The target was a bacterial HTH cro/C1-type domain-containing protein.

Target sequence: MVTVDRVQTGLRVERNVLKVLKALAEYLDVSLGDLVEGLALHAFEGKSPFSPETLGKIEQLKSVYGLTLTAADAHALTERT

Starting minibinder sequence: SRAEERRRKLEENKDLFIALVKIMIDDDEEDEEEVIEMFVNFFVNVLGMDREEAREIAEEIIERIGPKGLKKMTVDDFFKIALAVLEAN

Computed backbone of the complex, before any changes:
């Protein structure tokens, strides 16, 4: 157990990306913040954050919420005004 | 049987179904059509159901829950209602 300081911040995230993240966090029994921290720490080390089994569940969640965006779309999104 | 197969498939995917329901309950602003479409996609893409049949079942589940059902219903109660509707159809 490592004790840390946390701060709160707001984010604007694509609607379906956020739904998948929230449902995945529930499925994994972690908070959304825990999930985001885990994603970031793995990415900082160039490591995959998810097992093949969890990746399979993510694909199911994407299909449930209609998330069709891929990594190739990252940084190319335009927000509706 | 069809009922037994549906019970098995839903129970195999219970944790995913429960996660979806928890997010649905937590989202006060989600409209009914979005909720129906979510359940349709789950039944079709995860349980392998026919889309027209999945829609009929999703609509019946939402009708049984009703606007006030969520205040008095646990996630497990929601699961039991979904299972009952699936087995009846």
């Amino acid at each position: 157990m490592v004790t840390v300081d946390r701060v709160q911040t707001g984010l604007r995230v694509e609607r379906n990306v956020l739904k998948v993240l929230k449902a995945l966090a529930e499925y994994l029994d972690v908070s959304l913040g825990d999930l985001v921290e885990g994603l970031a720490l793995h990415a900082f080390e160039g490591k995959s954050p998810f097992s093949p089994e969890t990746l399979g569940k993510i694909e199911q969640l994407k299909s449930v919420y209609g998330l069709t965006l891929t990594a190739a779309d990252a940084h190319a999104l335009t927000e509706r005004t | 049987s069809r009922a037994e197969e549906r019970r098995r498939k839903l129970e195999e995917n219970k944790d995913l179904f429960i996660a979806l329901v928890k997010i649905m309950i937590d989202d006060d602003e989600e409209d009914e059509e979005e909720v129906i479409e979510m359940f349709v996609n789950f039944f079709v893409n995860v349980l392998g159901m026919d889309r027209e049949e999945a829609r009929e079942i999703a609509e019946e589940i939402i009708e049984r829950i009703g606007p006030k059902g969520l205040k008095k219903m646990t996630v497990d109660d929601f699961f039991k209602i979904a299972l009952a509707v699936l087995e009846a159809n």

All structures and binding outcomes described here were computed, and none was tested by experiment.

The first mutant, N13S/A19D/I23V, was predicted to bind more weakly than the starting design, which served as the initial baseline. In binder helix 1, A19 had rested against target E26 and Y27, and aspartate placed a negative charge beside E26, making repulsion a plausible cause. However, V23 also lost touch with target E26, and S13 made no stable contact, so the effects could not be separated.

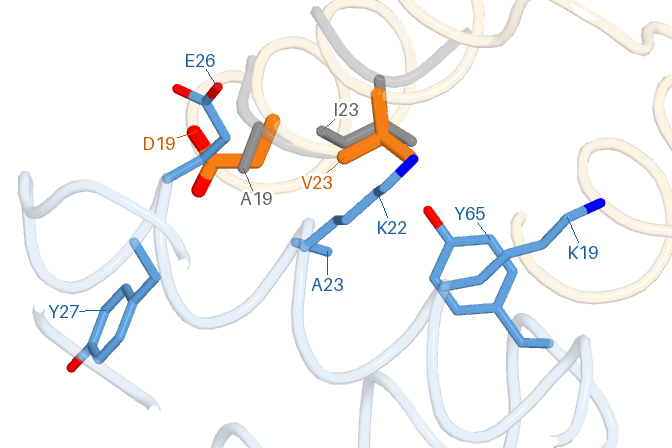
I23V and A19D with target K19, K22, A23, E26, Y27 and Y65; old side chains are gray, new ones orange and target residues blue. The close-ups each come from a single predicted structure, whose polar contacts are dashed; the discussion ignores those that don't recur across predictions.

N13Y/F42S greatly reduced predicted binding. Y13 lay against target Q60, which asparagine had only grazed, while S42 in helix 2 still touched target V64. Binder V46 lost its contact with Q60. Replacing a large aromatic ring with a small polar group may have left the hydrophobic V64 poorly covered.

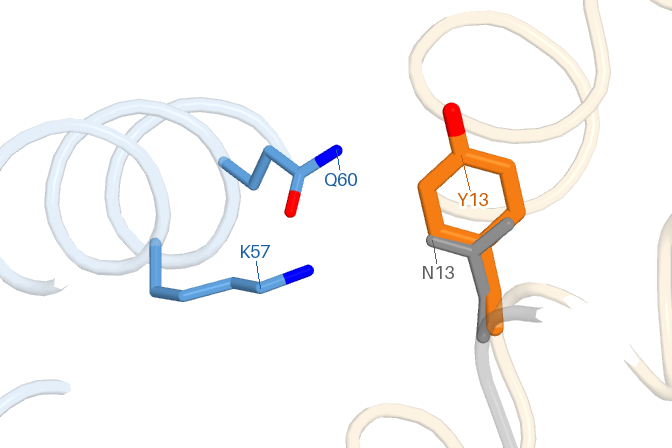
N13Y with target K57 and Q60.

With R7A/I57V, predicted binding was unchanged. These positions, in binder helices 1 and 3, had no lasting contact with the target before or after mutation, and the baseline was retained.

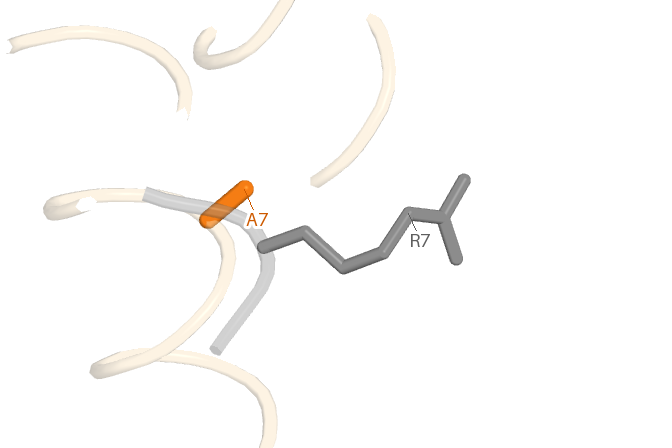
R7A, with no target residue near enough to be drawn.

N13Q/D27E/N45F also left predicted binding about the same. Q13 formed a hydrogen bond to target K57, the loop residue E27 formed salt bridges with target K19 and K22, and F45 stayed against target S63. These gains may have been offset, since binder K22 and E30 lost their salt bridges and binder F42 lost its contact with target V64.

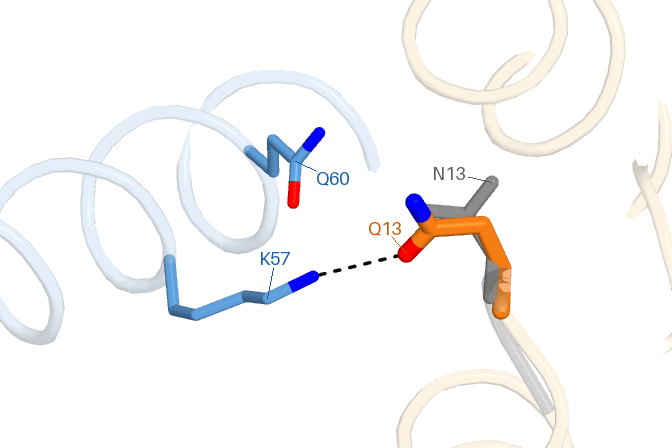
N13Q with target K57 and Q60.

N41D/F42M was predicted to weaken binding severely. In the baseline, both helix 2 residues lay against target V64, and N41 also hydrogen-bonded to its backbone. The mutant could not be placed reliably on the target, so its contacts were unknown. Aspartate lacks the amide hydrogen-bond donor of asparagine, which offered one possible explanation.

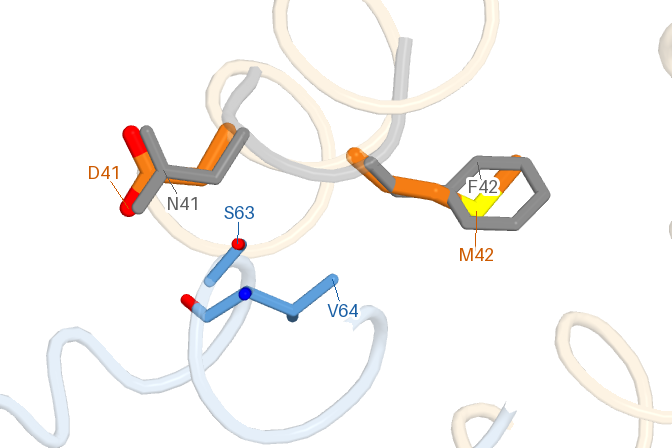
N41D and F42M with target S63 and V64.

For N41A/V46H, predicted binding was again greatly reduced, and no dependable model of the complex emerged. Alanine could not supply the side-chain hydrogen bond to target V64, while histidine put a larger, more polar group where V46 had met target Q60. Either change could have been responsible.

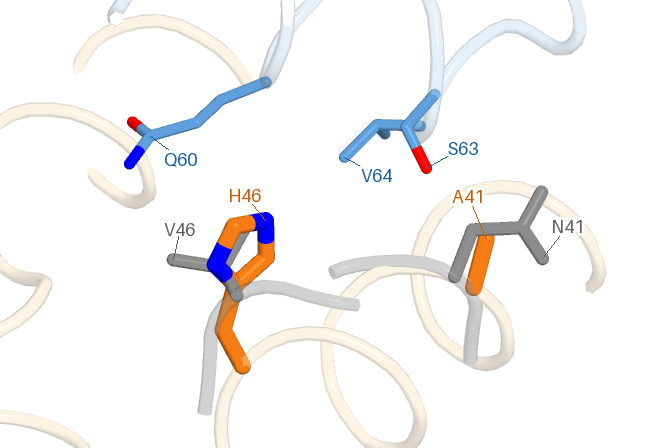
N41A and V46H with target Q60, S63 and V64.

L20V/N89H improved predicted binding and became the baseline. V20 in helix 1 kept the contacts that leucine had made with target V64 and Y65, whereas the terminal residue 89 engaged the target in neither form. Binder D27 gained a salt bridge to target K22, but binder K22 and E30 lost theirs, and I23 no longer touched target E26. The smaller valine may have let the helix settle more comfortably, although the contacts did not clearly explain the gain.

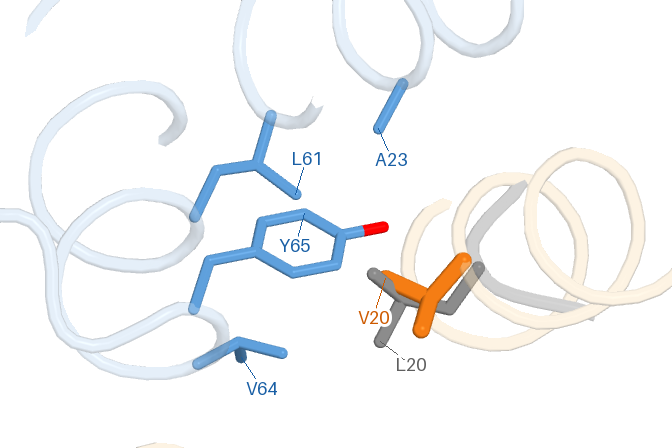
L20V with target A23, L61, V64 and Y65.

On this background, D15K/I23E/M38I was predicted to strengthen binding, and all three mutations were carried forward. In helix 1, K15 kept its contact with target Y27 and added a hydrogen bond to that residue's backbone. E23 retained isoleucine's contacts with target K22 and A23, extended to K19 and hydrogen-bonded to Y65, against which I38 in helix 2 lay as methionine had. Binder D26 now paired with target K22, and binder D27 switched to target K19. Glutamate seemed well suited to this lysine-rich patch, but no mutation could be credited individually.

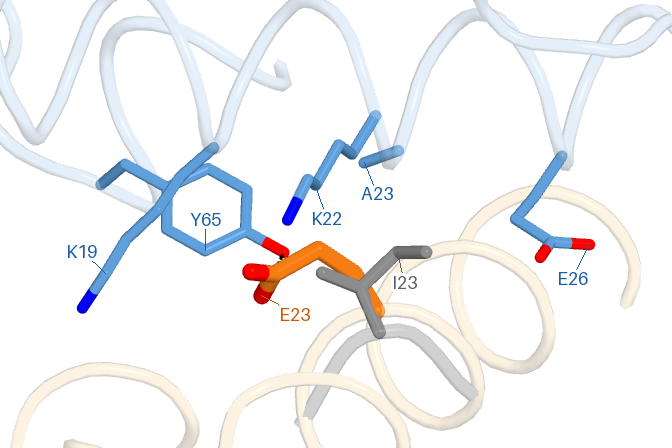
I23E with target K19, K22, A23, E26 and Y65.

Relative to the new baseline, N45H/R51Q left predicted binding unchanged. H45 in helix 2 remained against target S63 without the hydrogen bond that N45 made to its backbone, suggesting that this bond was dispensable. Position 51 in helix 3 did not engage the target.

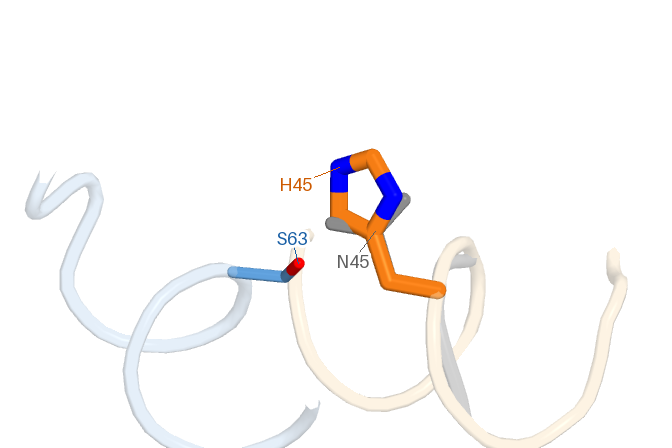
N45H with target S63.

Predicted binding was sharply reduced by E23W/N41D. W23 touched target K19 and K22 but lost A23 and Y65, and the neighboring binder residues D26 and D27 lost their salt bridges. D41 stayed beside target V64 without bonding to its backbone. The bulky indole may have disturbed the charged patch while aspartate loosened helix 2.

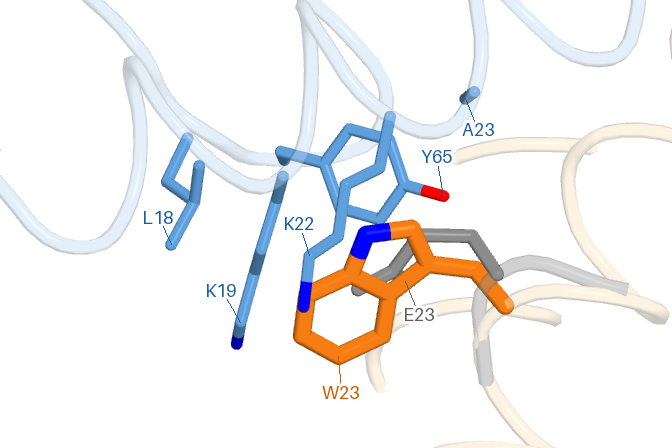
E23W with target L18, K19, K22, A23 and Y65.

E23K/N41V was likewise predicted to weaken binding greatly. K23 reached the same target residues as glutamate, but lost the hydrogen bond to Y65 and brought a positive charge next to K19 and K22, whose salt bridges with the binder rearranged. V41 touched target S63 and V64 but had no polar side chain to offer the backbone. Both charge repulsion and the missing bond at position 41 were plausible causes.

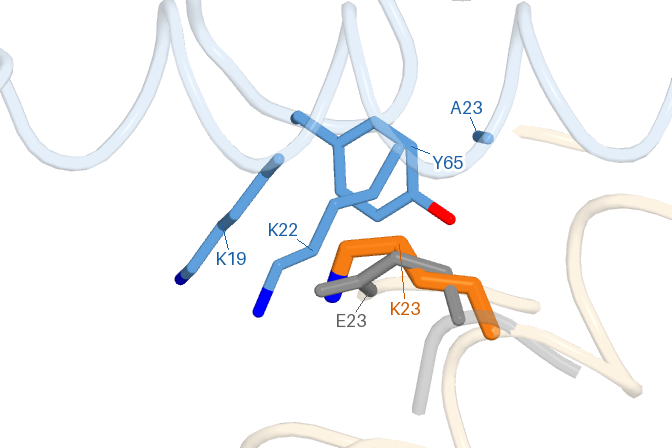
E23K with target K19, K22, A23 and Y65.

The mutant E29L/N41F/F42Y showed reduced predicted binding. Both aromatic residues lay against target V64, but the hydrogen bond to its backbone was gone, as was the contact between binder V46 and target Q60. In the binder loop, L29 gave up a marginal contact with target R15, and E30 lost its salt bridge to target K19. Nonpolar contact at position 41 apparently did not replace the amide, although the other mutations may have contributed.

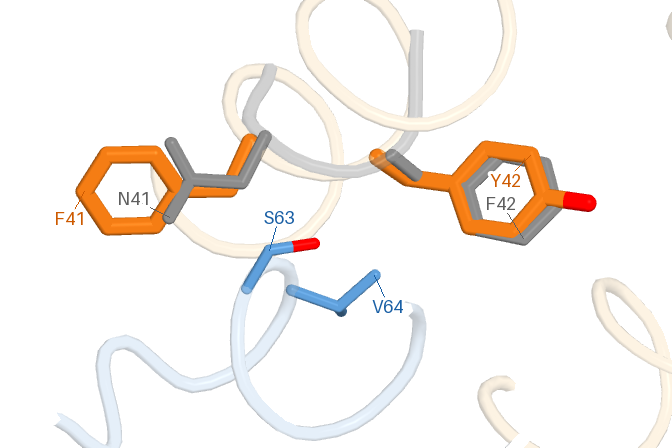
N41F and F42Y with target S63 and V64.

N45H/D77E made no appreciable difference to predicted binding. Histidine again preserved the contact with target S63 while giving up the backbone hydrogen bond, and the conservative exchange in helix 4 lay outside the interface.

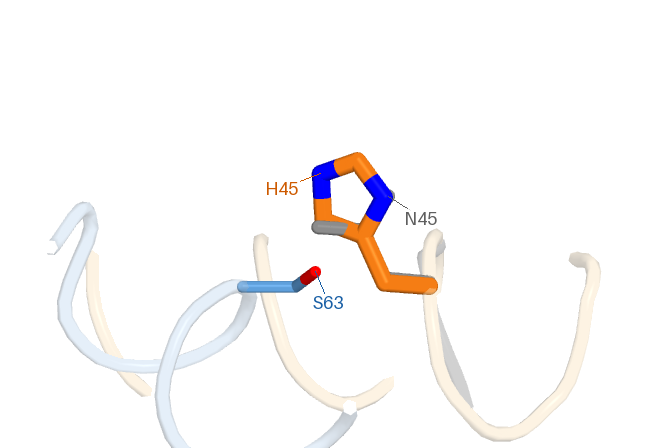
N45H beside target S63.

Predicted binding also held steady with D28G/E30I/N45H. H45 behaved as before, and loop position 28 had no stable target contact in either form. I30 lost both the packing and the salt bridge that glutamate had made with target K19. This was perhaps tolerated because binder D27 and E34 also paired with that lysine.

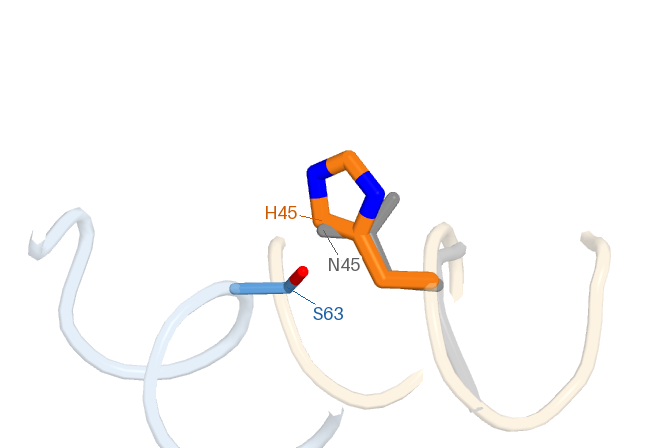
N45H shown with target S63.

E59K/D76E left predicted binding essentially unaltered. Neither position, in helices 3 and 4 respectively, engaged the target, which probably explained why even a charge reversal was accepted. Binder E30 ceased to lie against target K19, at no evident cost.

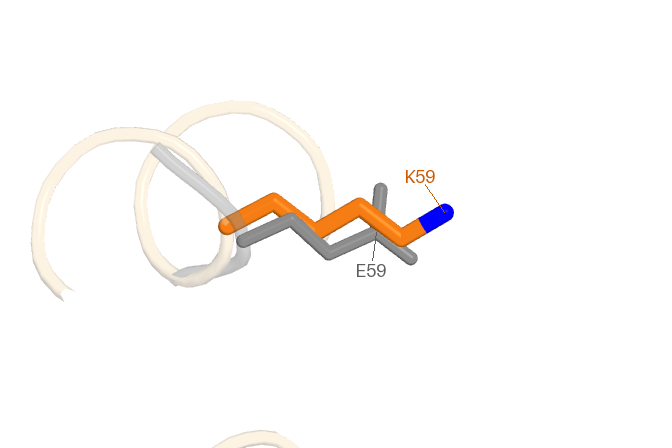
E59K, with no target residue close enough to be shown.

For E23V/D31T/D76E, predicted binding was comparable to the baseline. V23 kept target K22 and A23 but lost K19 and Y65, while positions 31 and 76 stayed off the interface. The salt bridges from binder D26 to target K22 and from binder E34 to target K19 disappeared, and binder K22 regained its pairing with target E26. The hydrogen bond from E23 to Y65 therefore appeared inessential, and the earlier gain could not simply be assigned to glutamate.

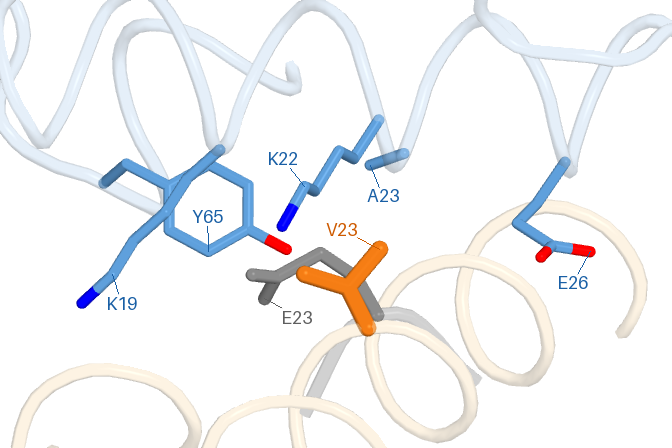
E23V with target K19, K22, A23, E26 and Y65.

K15D/L16Q was predicted to weaken binding substantially. D15 still touched target Y27 but made no hydrogen bond to its backbone. L16 in helix 1 had sat among target Y27, Q60 and L61; glutamine lost Y27, kept the other two and hydrogen-bonded to Q60. That new bond probably could not repay the combined cost of losing the lysine and placing a polar amide in a largely hydrophobic site.

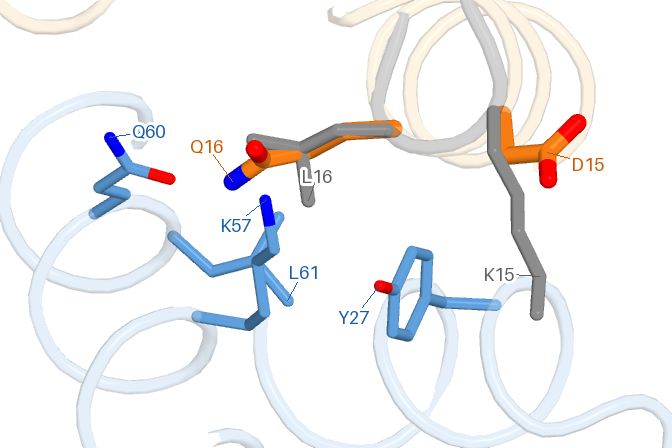
L16Q and K15D with target Y27, K57, Q60 and L61.

A large reduction in predicted binding followed E23W/N41A. W23 hydrogen-bonded to the backbone of target K22 but lost K19 and Y65, and binder D26 and D27 again lost their salt bridges. A41 touched target V64 without a hydrogen bond. The resemblance to E23W/N41D suggested that the same two regions had been disrupted.

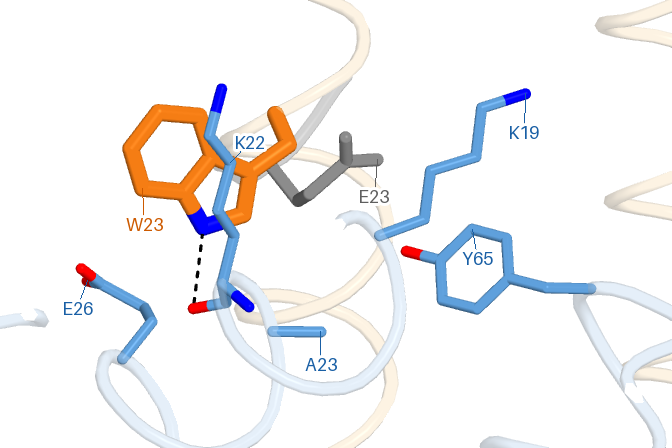
E23W with target K19, K22, A23, E26 and Y65.

L16F/E23W strongly reduced predicted binding. F16 kept leucine's contacts and added target K57, whereas W23 touched only target K22. Binder K15 gained a salt bridge to target D29, and the backbone of binder V20 bonded to target Y65, but V20 lost target V64 and the salt bridges of binder D26 and D27 disappeared once more. With N41 intact, this result strengthened the case against tryptophan, although crowding by phenylalanine could not be excluded.

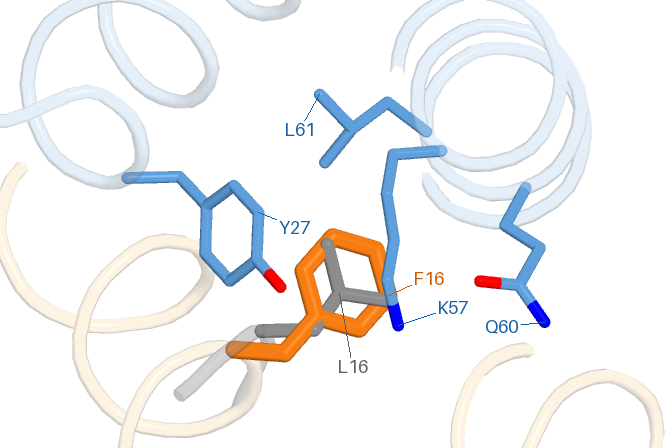
L16F with target Y27, K57, Q60 and L61.

The best design overall was thus D15K/L20V/I23E/M38I/N89H, which had a confidently modelled interface and improved predicted binding relative to the start.

Final sequence: SRAEERRRKLEENKKLFIAVVKEMIDDDEEDEEEVIEIFVNFFVNVLGMDREEAREIAEEIIERIGPKGLKKMTVDDFFKIALAVLEAH

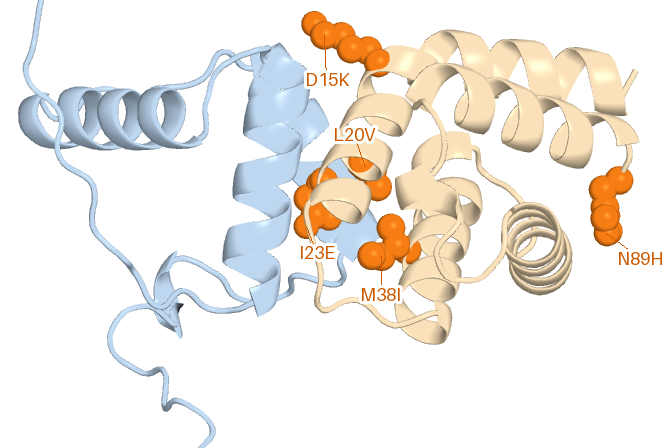
The final complex, with the target in pale blue, the binder in pale orange and the side chains that differ from the start as orange spheres.

Taken together, the predictions favored a binder that covered target Y27, Q60, L61, V64 and Y65 with nonpolar side chains: L16, A19 and V20 from helix 1, and I38, F42 and V46 from helix 2. They also favored hydrogen-bond donors able to reach the target backbone, with binder K15 at Y27 and especially binder N41 at V64. Every mutant that replaced N41 had reduced predicted binding, although each carried other mutations as well. The basic patch of target R15, K19 and K22 was matched by binder D26, D27, E30 and E34, with either glutamate or the compact valine at position 23. Binder positions 30 and 45 tolerated substitution, as did several positions outside the interface.

The changes to avoid, as inferred from combined mutations, were tryptophan or lysine at binder position 23, an acid at position 19 facing target E26, and replacement of L16, N41 or F42. Additional contacts elsewhere did not restore predicted binding when these central positions were disturbed.